Side-chain replacements in a nanobody designed against a Mesorhizobium protein

The target is a fucosyltransferase C-terminal domain-containing protein from an unclassified Mesorhizobium.

Target sequence: MPDWHIVFNSASLFGLPVDIEASPNRTIFAIGEPPTKAHRAFHEGQGKNTIVLTSDAELAARQNAGRRFVLAPPITRSWSVNKTYDQLLVSEVVDKPLRLSWITSNIALLKGHRYRLAFLERLREELDFDLFGRGFRLIGDKWNALAPYRYSIAFENTRADYYFTEKLMDCFVAETMPIYYGSPAITRFFPSDSMVLIDPEDKNVIQKIQEIINSDLWKERRGAIREAKRLVLEKYNTFAYLAGFIESVQDKPLPPEIIHIDSPEVDFGIDE

Starting nanobody, numbered sequentially along the chain: EVQLVESGGGLVQAGGSLRLSCVASGIDIDEQILAWYRQPPGNERDWVATIKDTKRYYADSVKGRFTVSRDNAKNTLYLQMNSLEPEDTATYYCWDFHIIIWGQGTLVTVSS

Modelled complex:
């Protein structure tokens, strides 16, 4: 039986080109990069007859280059809090004493980064909240910026229907209600009651956030947040998602061949 | 092996005072977000007080009567409870938000 090979972000190990001997239709490129033109090279995958799990809907619809493109959320990292699956399963819901946090960075390389930072500056001028991350207040474990908080901002750098990240899923596993800007189709993946959706272009957005964080909505919607946590742990977990996909595959393995894997690069010349 | 051990509970008359202690081991409480919770008999666990950096937060029911503090050198969290009322009767637990399991707690009984 040929083994399954999983290549994360279409990248070779240590950034050097590598050849692997593998059955192509048992080789999966699992892409966690945002589905933008600047990141397209990651989403293309490599090798003929290989499988690509991608959030790039345009690429998935075209089915290019003899590869099998499967539209999927990014599953390369399900949560980044420093807690194991077993610890998260037994974690107890507590009354949370603090209102609002935001874990982000000061990275401003792309348009999505700058859009997020512009909103951060607007929010800081009008609301008091705890800000963590590179360029602000460093934190060793994101759990400590979520668990004591009722709400946390989850603001994606890129909007696409199938693109949501650990920014959202970390909130769910800490049972912290996300105030979310990202995937327009997010309620197809998680209960609509598990989060508050915001639009940075809404001129009342900051007033809306202020009203939410002064409310008990986080406690009233605890059941929906707990269901969202279950989905992260059981469905969108990297291992669980890949195992579910692998179990669905019914074709016969192709004979092993040499597959050349090189590391794609972000095209910073494209700033979308 | 992170452990939080509460002490200082007991029986006290209404209007009285108690000071609860929570000694931490296996973790340094400096820079941590620490809290006191209480569980009244037959009820759910309720938040009481939190200390974050130099800021202190209190549930409305205890504001002006309770004070949370810590001594980093002793790795100990305190709850000073003044003007106690019968409704303050509960088992009191300390909590570090990094820690996911509860300790035994310390029982406070306030008689009228």
């Amino acid at each position: 039986m040929p083994d399954w090979h999983i290549v994360f972000n279409s990248a070779s190990l240590f950034g050097l080109p590598v050849d692997i001997e593998a059955s192509p239709n048992r080789t999966i490129f699992a892409i966690g990069e945002p589905p933008t033109k600047a990141h397209r090279a990651f989403h293309e995958g490599q090798g003929k007859n290989t499988i690509v799990l991608t959030s790039d809907a345009e690429l998935a619809a075209r089915q290019n280059a003899g590869r099998r493109f499967v539209l999927a959320p990014p599953i390369t990292r399900s949560w980044s809090v420093n807690k194991t699956y077993d610890q998260l399963l037994v974690s107890e819901v507590v009354d949370k004493p603090l209102r609002l946090s935001w874990i982000t960075s000061n990275i401003a390389l792309l348009k999505g980064h700058r859009y997020r930072l512009a909103f951060l500056e607007r929010l800081r001028e009008e609301l008091d909240f705890d800000l963590f991350g590179r360029g602000f207040r460093l934190i060793g474990d994101k759990w400590n910026a979520l668990a004591p908080y009722r709400y946390s901002i989850a603001f994606e750098n890129t909007r696409a229907d199938y693109y949501f990240t650990e920014k959202l899923m970390d909130c769910f596993v800490a049972e912290t209600m996300p105030i979310y800007y990202g995937s327009p189709a997010i309620t197809r993946f998680f209960p609509s009651d598990s989060m508050v959706l915001i639009d940075p272009e809404d001129k009342n957005v900051i007033q809306k956030i202020q009203e939410i964080i002064n409310s008990d909505l986080w406690k009233e919607r605890r059941g929906a947040i707990r269901e969202a946590k279950r989905l992260v742990l059981e469905k969108y977990n990297t291992f669980a998602y890949l195992a579910g996909f692998i179990e669905s595959v019914q074709d016969k393995p192709l004979p092993p061949e040499i597959i050349h894997i090189d590391s794609p690069e972000v095209d910073f010349g494209i700033d979308e | 092996e992170v452990q939080l051990v509460e002490s200082g509970g007991g029986l006290v008359q209404a209007g009285g005072s108690l000071r609860l202690s929570c000694v931490a081991s296996g973790i340094d409480i400096d820079e941590q977000i620490l809290a006191w919770y209480r569980q009244p008999p037959g009820n759910e666990r309720d938040w009481v007080a939190t200390i974050k950096d130099t800021k202190r937060y209190y549930a409305d029911s205890v504001k002006g009567r309770f004070t949370v503090s810590r001594d980093n050198a002793k790795n100990t969290l305190y709850l000073q409870m003044n003007s106690l009322e019968p409704e303050d009767t509960a088992t009191y637990y300390c909590w570090d938000f990094h820690i996911i399991i509860w300790g035994q707690g310390t029982l406070v009984t306030v008689s009228s």

All structures and effects on binding are computed predictions, and none has been tested experimentally.

1. For I33→L in CDR1 and F97→S in CDR3, predicted binding deteriorates sharply relative to the starting design. Originally, binder I33 rests against target loop residues L98 and P148, while binder F97 lies against target P97, A147 and P148 and makes a backbone hydrogen bond to W143. The mutant cannot be placed reliably on the target. Serine would leave this nonpolar patch uncovered, although the reshaped side chain at 33 may also contribute. The starting design remains the running best.

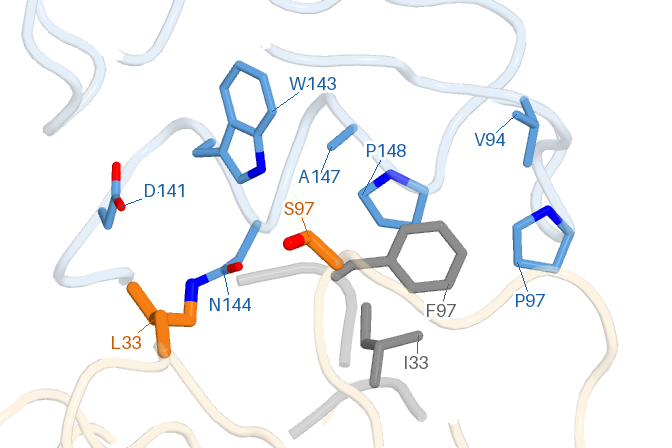
F97→S and I33→L near target P97, W143, A147 and P148, with old side chains in gray, new ones in orange and target residues in blue. Only one of the repeated predictions is pictured each time, with dashes for its possible hydrogen bonds; a bond that most other predictions lack is treated as absent in the text.

2. Assuming the binder acquires D53→W and K55→S in CDR2, the complex is predicted to be much more stable. Binder D53 forms a salt bridge with target R137, whereas tryptophan lies against R137 and the strand residues D130 and F132. Binder K52 also settles against D130 and is no longer close to the like charge of R137. Position 55 makes no lasting contact in either form. The broad indole ring is a plausible source of the gain, but the replacements are not separated here. Both are carried forward.

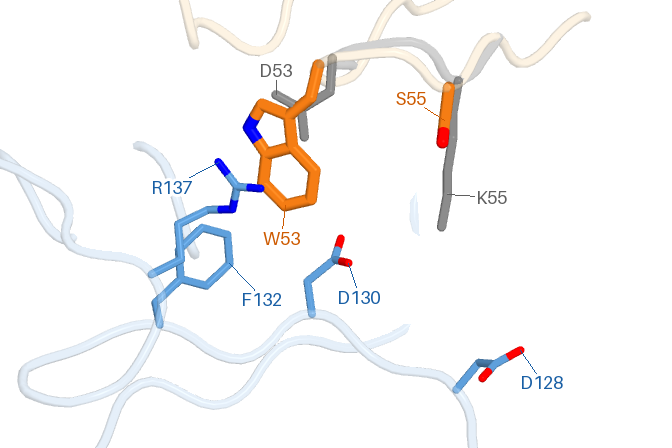
D53→W and K55→S near target D130, F132 and R137.

3. With W53→T and I100→L in place, the target is predicted to be engaged far worse than by the running best. Threonine is too small to cover target D130, F132 and R137 as tryptophan does, and leucine reshapes a CDR3 side chain that meets target K83, Q87 and S91. No dependable binding geometry emerges, so neither replacement can be singled out. Both are discarded.

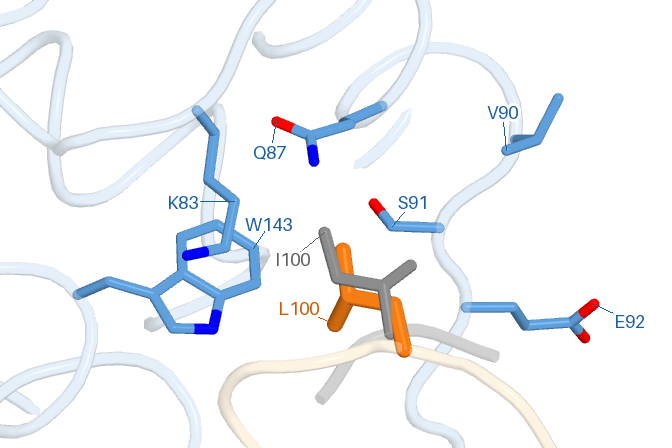
I100→L near target K83, Q87, S91 and W143.

4. Given K52→I in CDR2 and H98→T in CDR3, the mutant is expected to fall far short of the running best in binding the target. Isoleucine touches target L98 and P148 but gives up the lysine's salt bridge to D130. Binder W53 also loses D130, and binder I33 shifts from target L98 to N144. Binder H98 hydrogen-bonds to target K83; threonine does so through its backbone and adds a bond to N144. The new contacts apparently cannot compensate for those lost, and the pair is dropped.

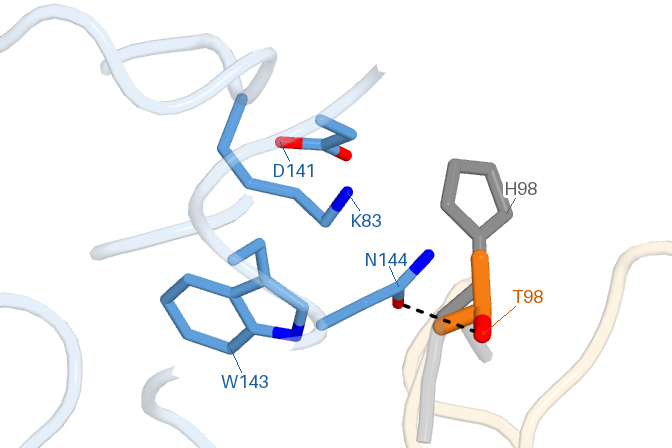
H98→T near target K83, D141, W143 and N144.

5. For K52→Y and Y57→L, both in CDR2, predicted binding deteriorates greatly relative to the running best. Tyrosine cannot supply the positive charge that binder K52 offers target D130, and leucine removes the ring that binder Y57 sets against target L98. The mutant's position on the target is uncertain. The result is consistent with a need for lysine at 52, without isolating it, and neither replacement is kept.

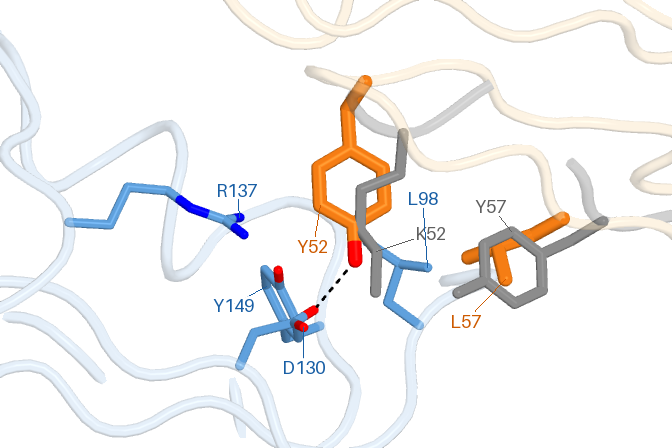
K52→Y and Y57→L near target L98, D130 and R137.

6. Assuming the binder acquires H98→T alone, the modeled complex is about as stable as before. The histidine's hydrogen bond to target K83 gives way to glancing contacts with K83, W143 and N144, so this side chain seems dispensable. By inference, K52→I accounts for the large loss in mutant 4. The running best retains H98.

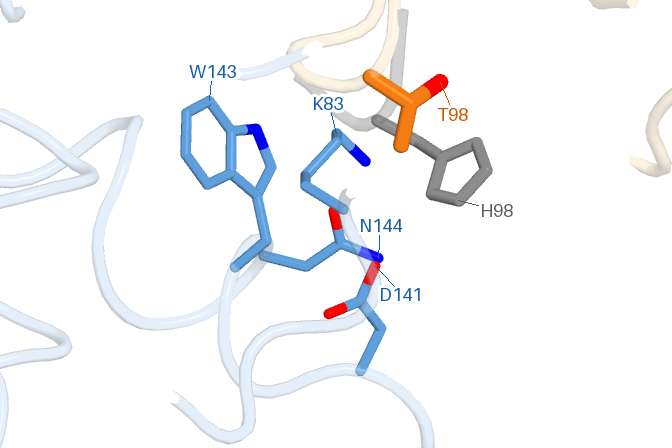
H98→T beside target K83, W143 and N144.

7. With W53→D and H98→T in place, the target is expected to be engaged worse than by the running best. Aspartate regains its salt bridge with target R137 but gives up the ring's contacts with D130 and F132. Binder K52 loses its salt bridge to D130 and again approaches R137, while binder T98 hydrogen-bonds to target K83 and N144. Since H98→T alone is neutral, the loss points to position 53, where tryptophan may both cover the target and help position K52. The mutant is set aside.

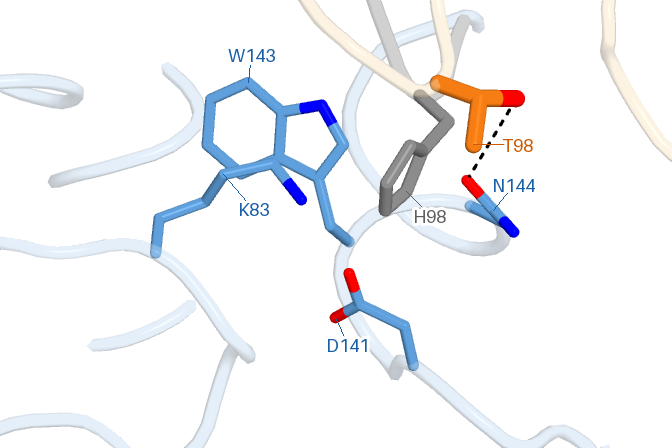
H98→T with target K83, D141 and N144 nearby.

8. Given I33→N in CDR1 and T50→E in CDR2, the mutant is expected to bind far more weakly than the running best. Binder I33 sits against target L98, P148 and Y149, and binder T50 against target P97. No reliable complex is obtained with the replacements. Burying an amide and a carboxylate against these largely nonpolar loop residues would probably cost hydration with little in return, though their separate effects are unknown. Neither is retained.

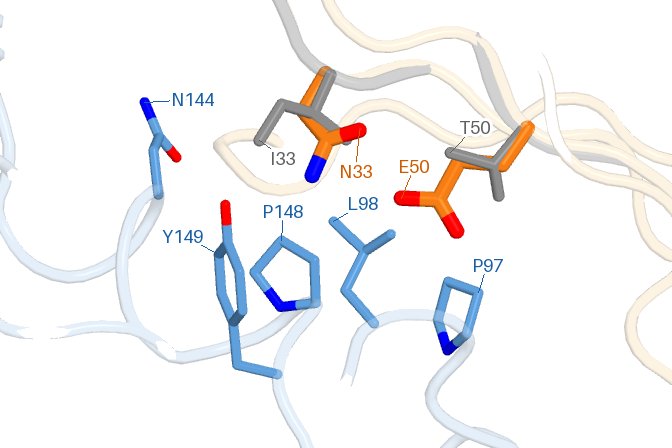
I33→N and T50→E near target P97, L98, P148 and Y149, with the mutant laid onto the earlier design's pose.

9. For T54→D in CDR2 and I99→S in CDR3, predicted binding improves relative to the running best. Neither position touches the target consistently, before or after. Elsewhere, binder H98 gains a backbone hydrogen bond to target K83, binder I100 loses target Q87, and binder D46 comes near the like charge of target D95. These mixed shifts do not explain the gain, which may be an indirect effect on loop shape. Both replacements enter the running best.

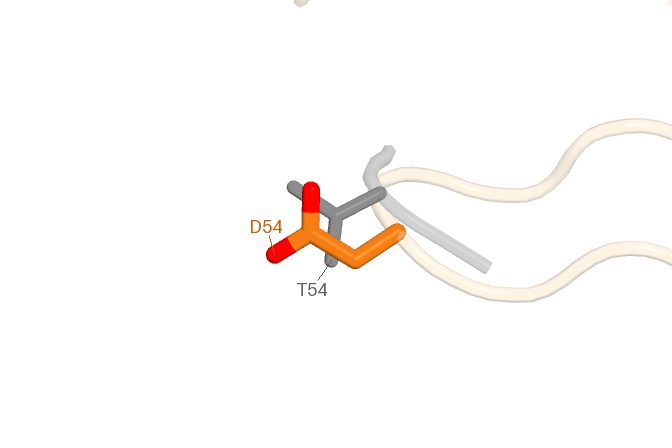
T54→D, with no target residue close enough to be drawn.

10. Assuming this updated binder acquires H98→T, the complex is predicted to be about as stable as before. Threonine preserves the backbone hydrogen bond to target K83 and exchanges the histidine's contact with D141 for a hydrogen bond to N144. A backbone bond needs no particular side chain, which may account for the tolerance. H98 again stays.

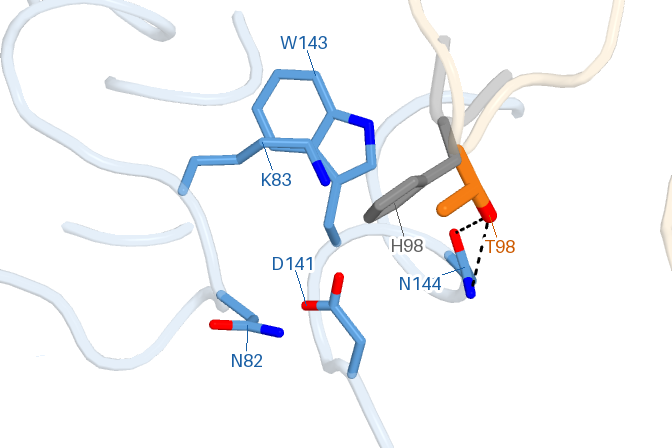
H98→T near target K83, D141 and N144.

11. With Q32→K in CDR1 and I100→V in CDR3, the target is predicted to be engaged about as well as by the running best. Binder Q32 only grazes target N144, and lysine finds no lasting partner. The shorter valine contacts target Q87 in place of K83 and S91. Binder W47 gains contact with target D95, and binder D46 no longer lies close to it. These small changes appear to balance, and the running best stands.

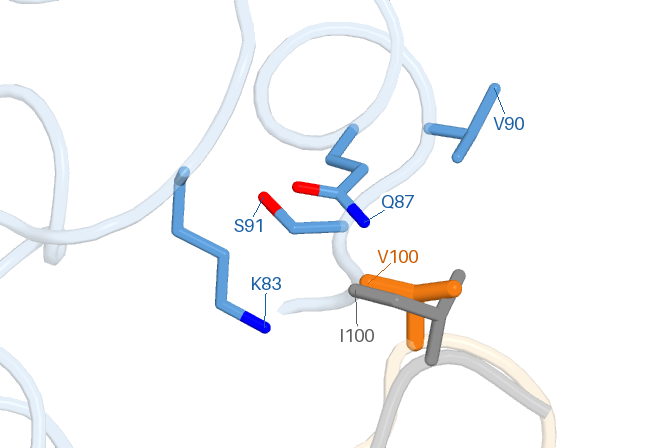
I100→V near target K83, Q87 and S91.

12. Given Y57→T and I100→E, the mutant is expected roughly to equal the running best in binding the target. Glutamate forms a salt bridge with target K83, hydrogen-bonds to S91 and reaches W143, and binder W47 gains a backbone hydrogen bond to target D95. However, threonine only brushes target L98, binder I33 also loses L98, and the salt bridge between binder R45 and target E92 disappears. Gains at one position may be masking losses at the other. Neither replacement is adopted.

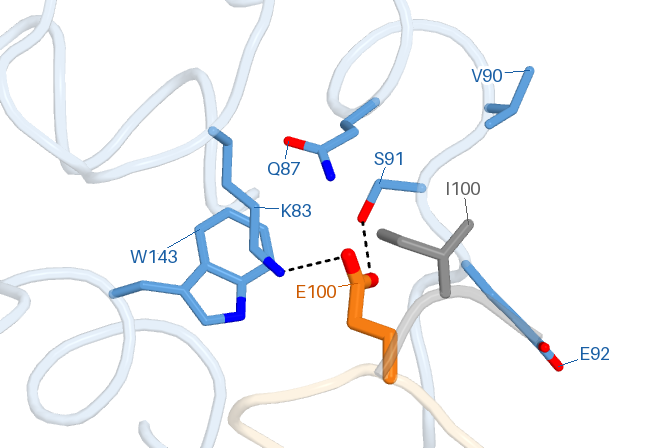
I100→E near target K83, S91 and W143.

13. For T50→S and K52→H, predicted binding deteriorates steeply relative to the running best. Serine lacks the methyl group of binder T50, which abuts target P97. Histidine is shorter than lysine and mostly uncharged at neutral pH, making it a poor substitute in the salt bridge with target D130. The mutant has no well-defined placement, so these explanations remain tentative. T50 and K52 are retained.

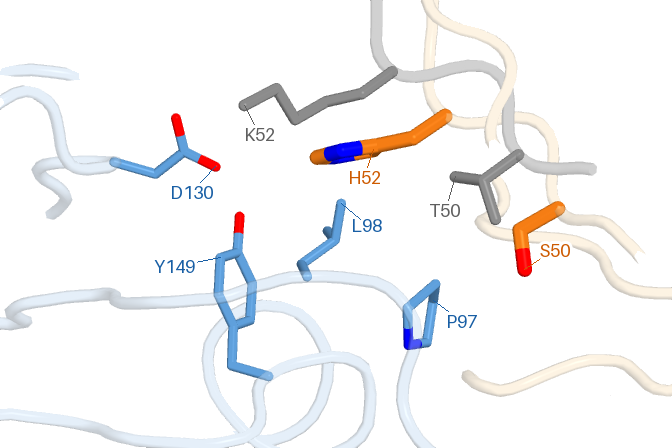
K52→H and T50→S near target P97, L98 and D130.

14. Assuming the binder acquires Y57→W and F97→W, the complex is predicted to be far less stable. Binder Y57 rests on target L98, and binder F97 fits among target V94, P97, A147 and P148. With both rings enlarged, no convincing bound arrangement is found. Crowding in the nonpolar site around F97 is one possible cause. The pair is rejected.

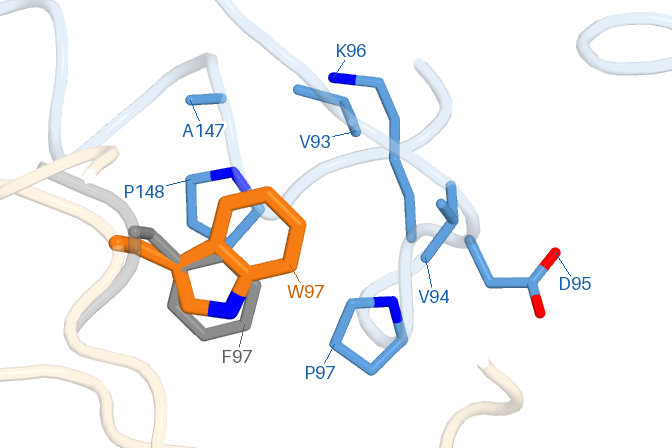
F97→W near target V94, P97, A147 and P148.

15. With only Y57→W in place, the target is predicted to be engaged worse than by the running best. Tryptophan still lies against target L98, and the shifts around target D95 resemble those in the neutral mutant 11, so the contacts do not explain the decline. The loss is milder than in mutant 14, suggesting that F97→W does additional harm there. Y57 is kept.

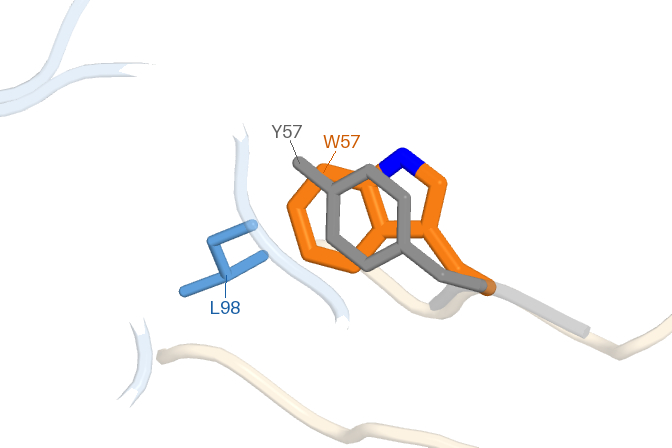
Y57→W beside target L98.

16. Given I100→M, the mutant is expected to surpass the running best in binding the target. Methionine keeps the isoleucine's contacts with target K83 and S91 and extends to the helix residue W143. Binder W47 gains contact with target D95, and binder D46 leaves that like charge, although binder R45 loses its salt bridge to target E92. A long, flexible side chain probably suits this site, as glutamate also reaches W143 in mutant 12. The replacement is carried forward.

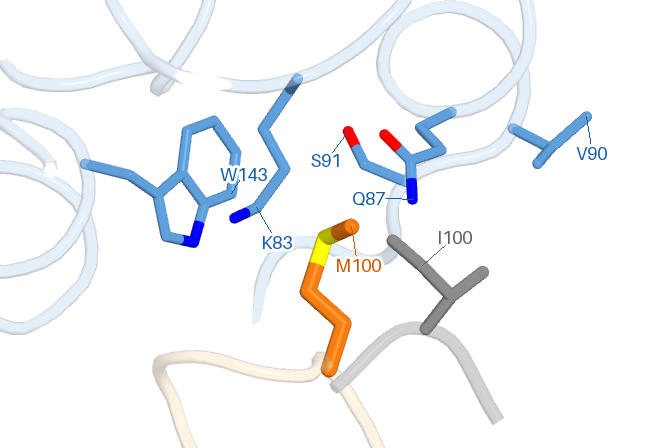
I100→M near target K83, S91 and W143.

Mutant 16 is the best design overall. It carries D53→W, T54→D, K55→S, I99→S and I100→M, has a confidently modeled interface, and is predicted to bind far better than the starting nanobody.

Final sequence: EVQLVESGGGLVQAGGSLRLSCVASGIDIDEQILAWYRQPPGNERDWVATIKWDSRYYADSVKGRFTVSRDNAKNTLYLQMNSLEPEDTATYYCWDFHSMIWGQGTLVTVSS

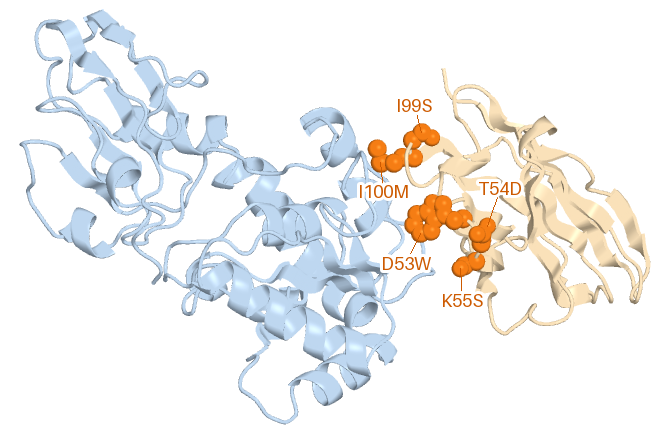
The whole final complex, with the target in pale blue, the binder in pale orange and side chains that differ from the start as orange spheres.

The predictions favor a binder that covers the target's nonpolar loop residues V94, P97, L98, A147 and P148 with closely fitting side chains: I33, T50, Y57 and F97. Mutants altering 33, 50 or 97 all fare badly, though each carries a second replacement, and tryptophan is unfavorable at 57. Binder framework residues Y37, W47 and W102, untested here, extend this surface along target E92, V94, D95 and P97.

In CDR2, the predictions favor lysine at 52, paired with target D130, and a large aromatic at 53, against target F132 and R137. In CDR3, they favor methionine at 100, reaching target K83, S91 and W143, while 98 accepts histidine or threonine. The polar pair D54 and S99 helps without direct contact. The changes to avoid are removing the charge at 52, shrinking 53 even to gain a salt bridge, and placing more polar or bulkier side chains against the target's proline-rich patch.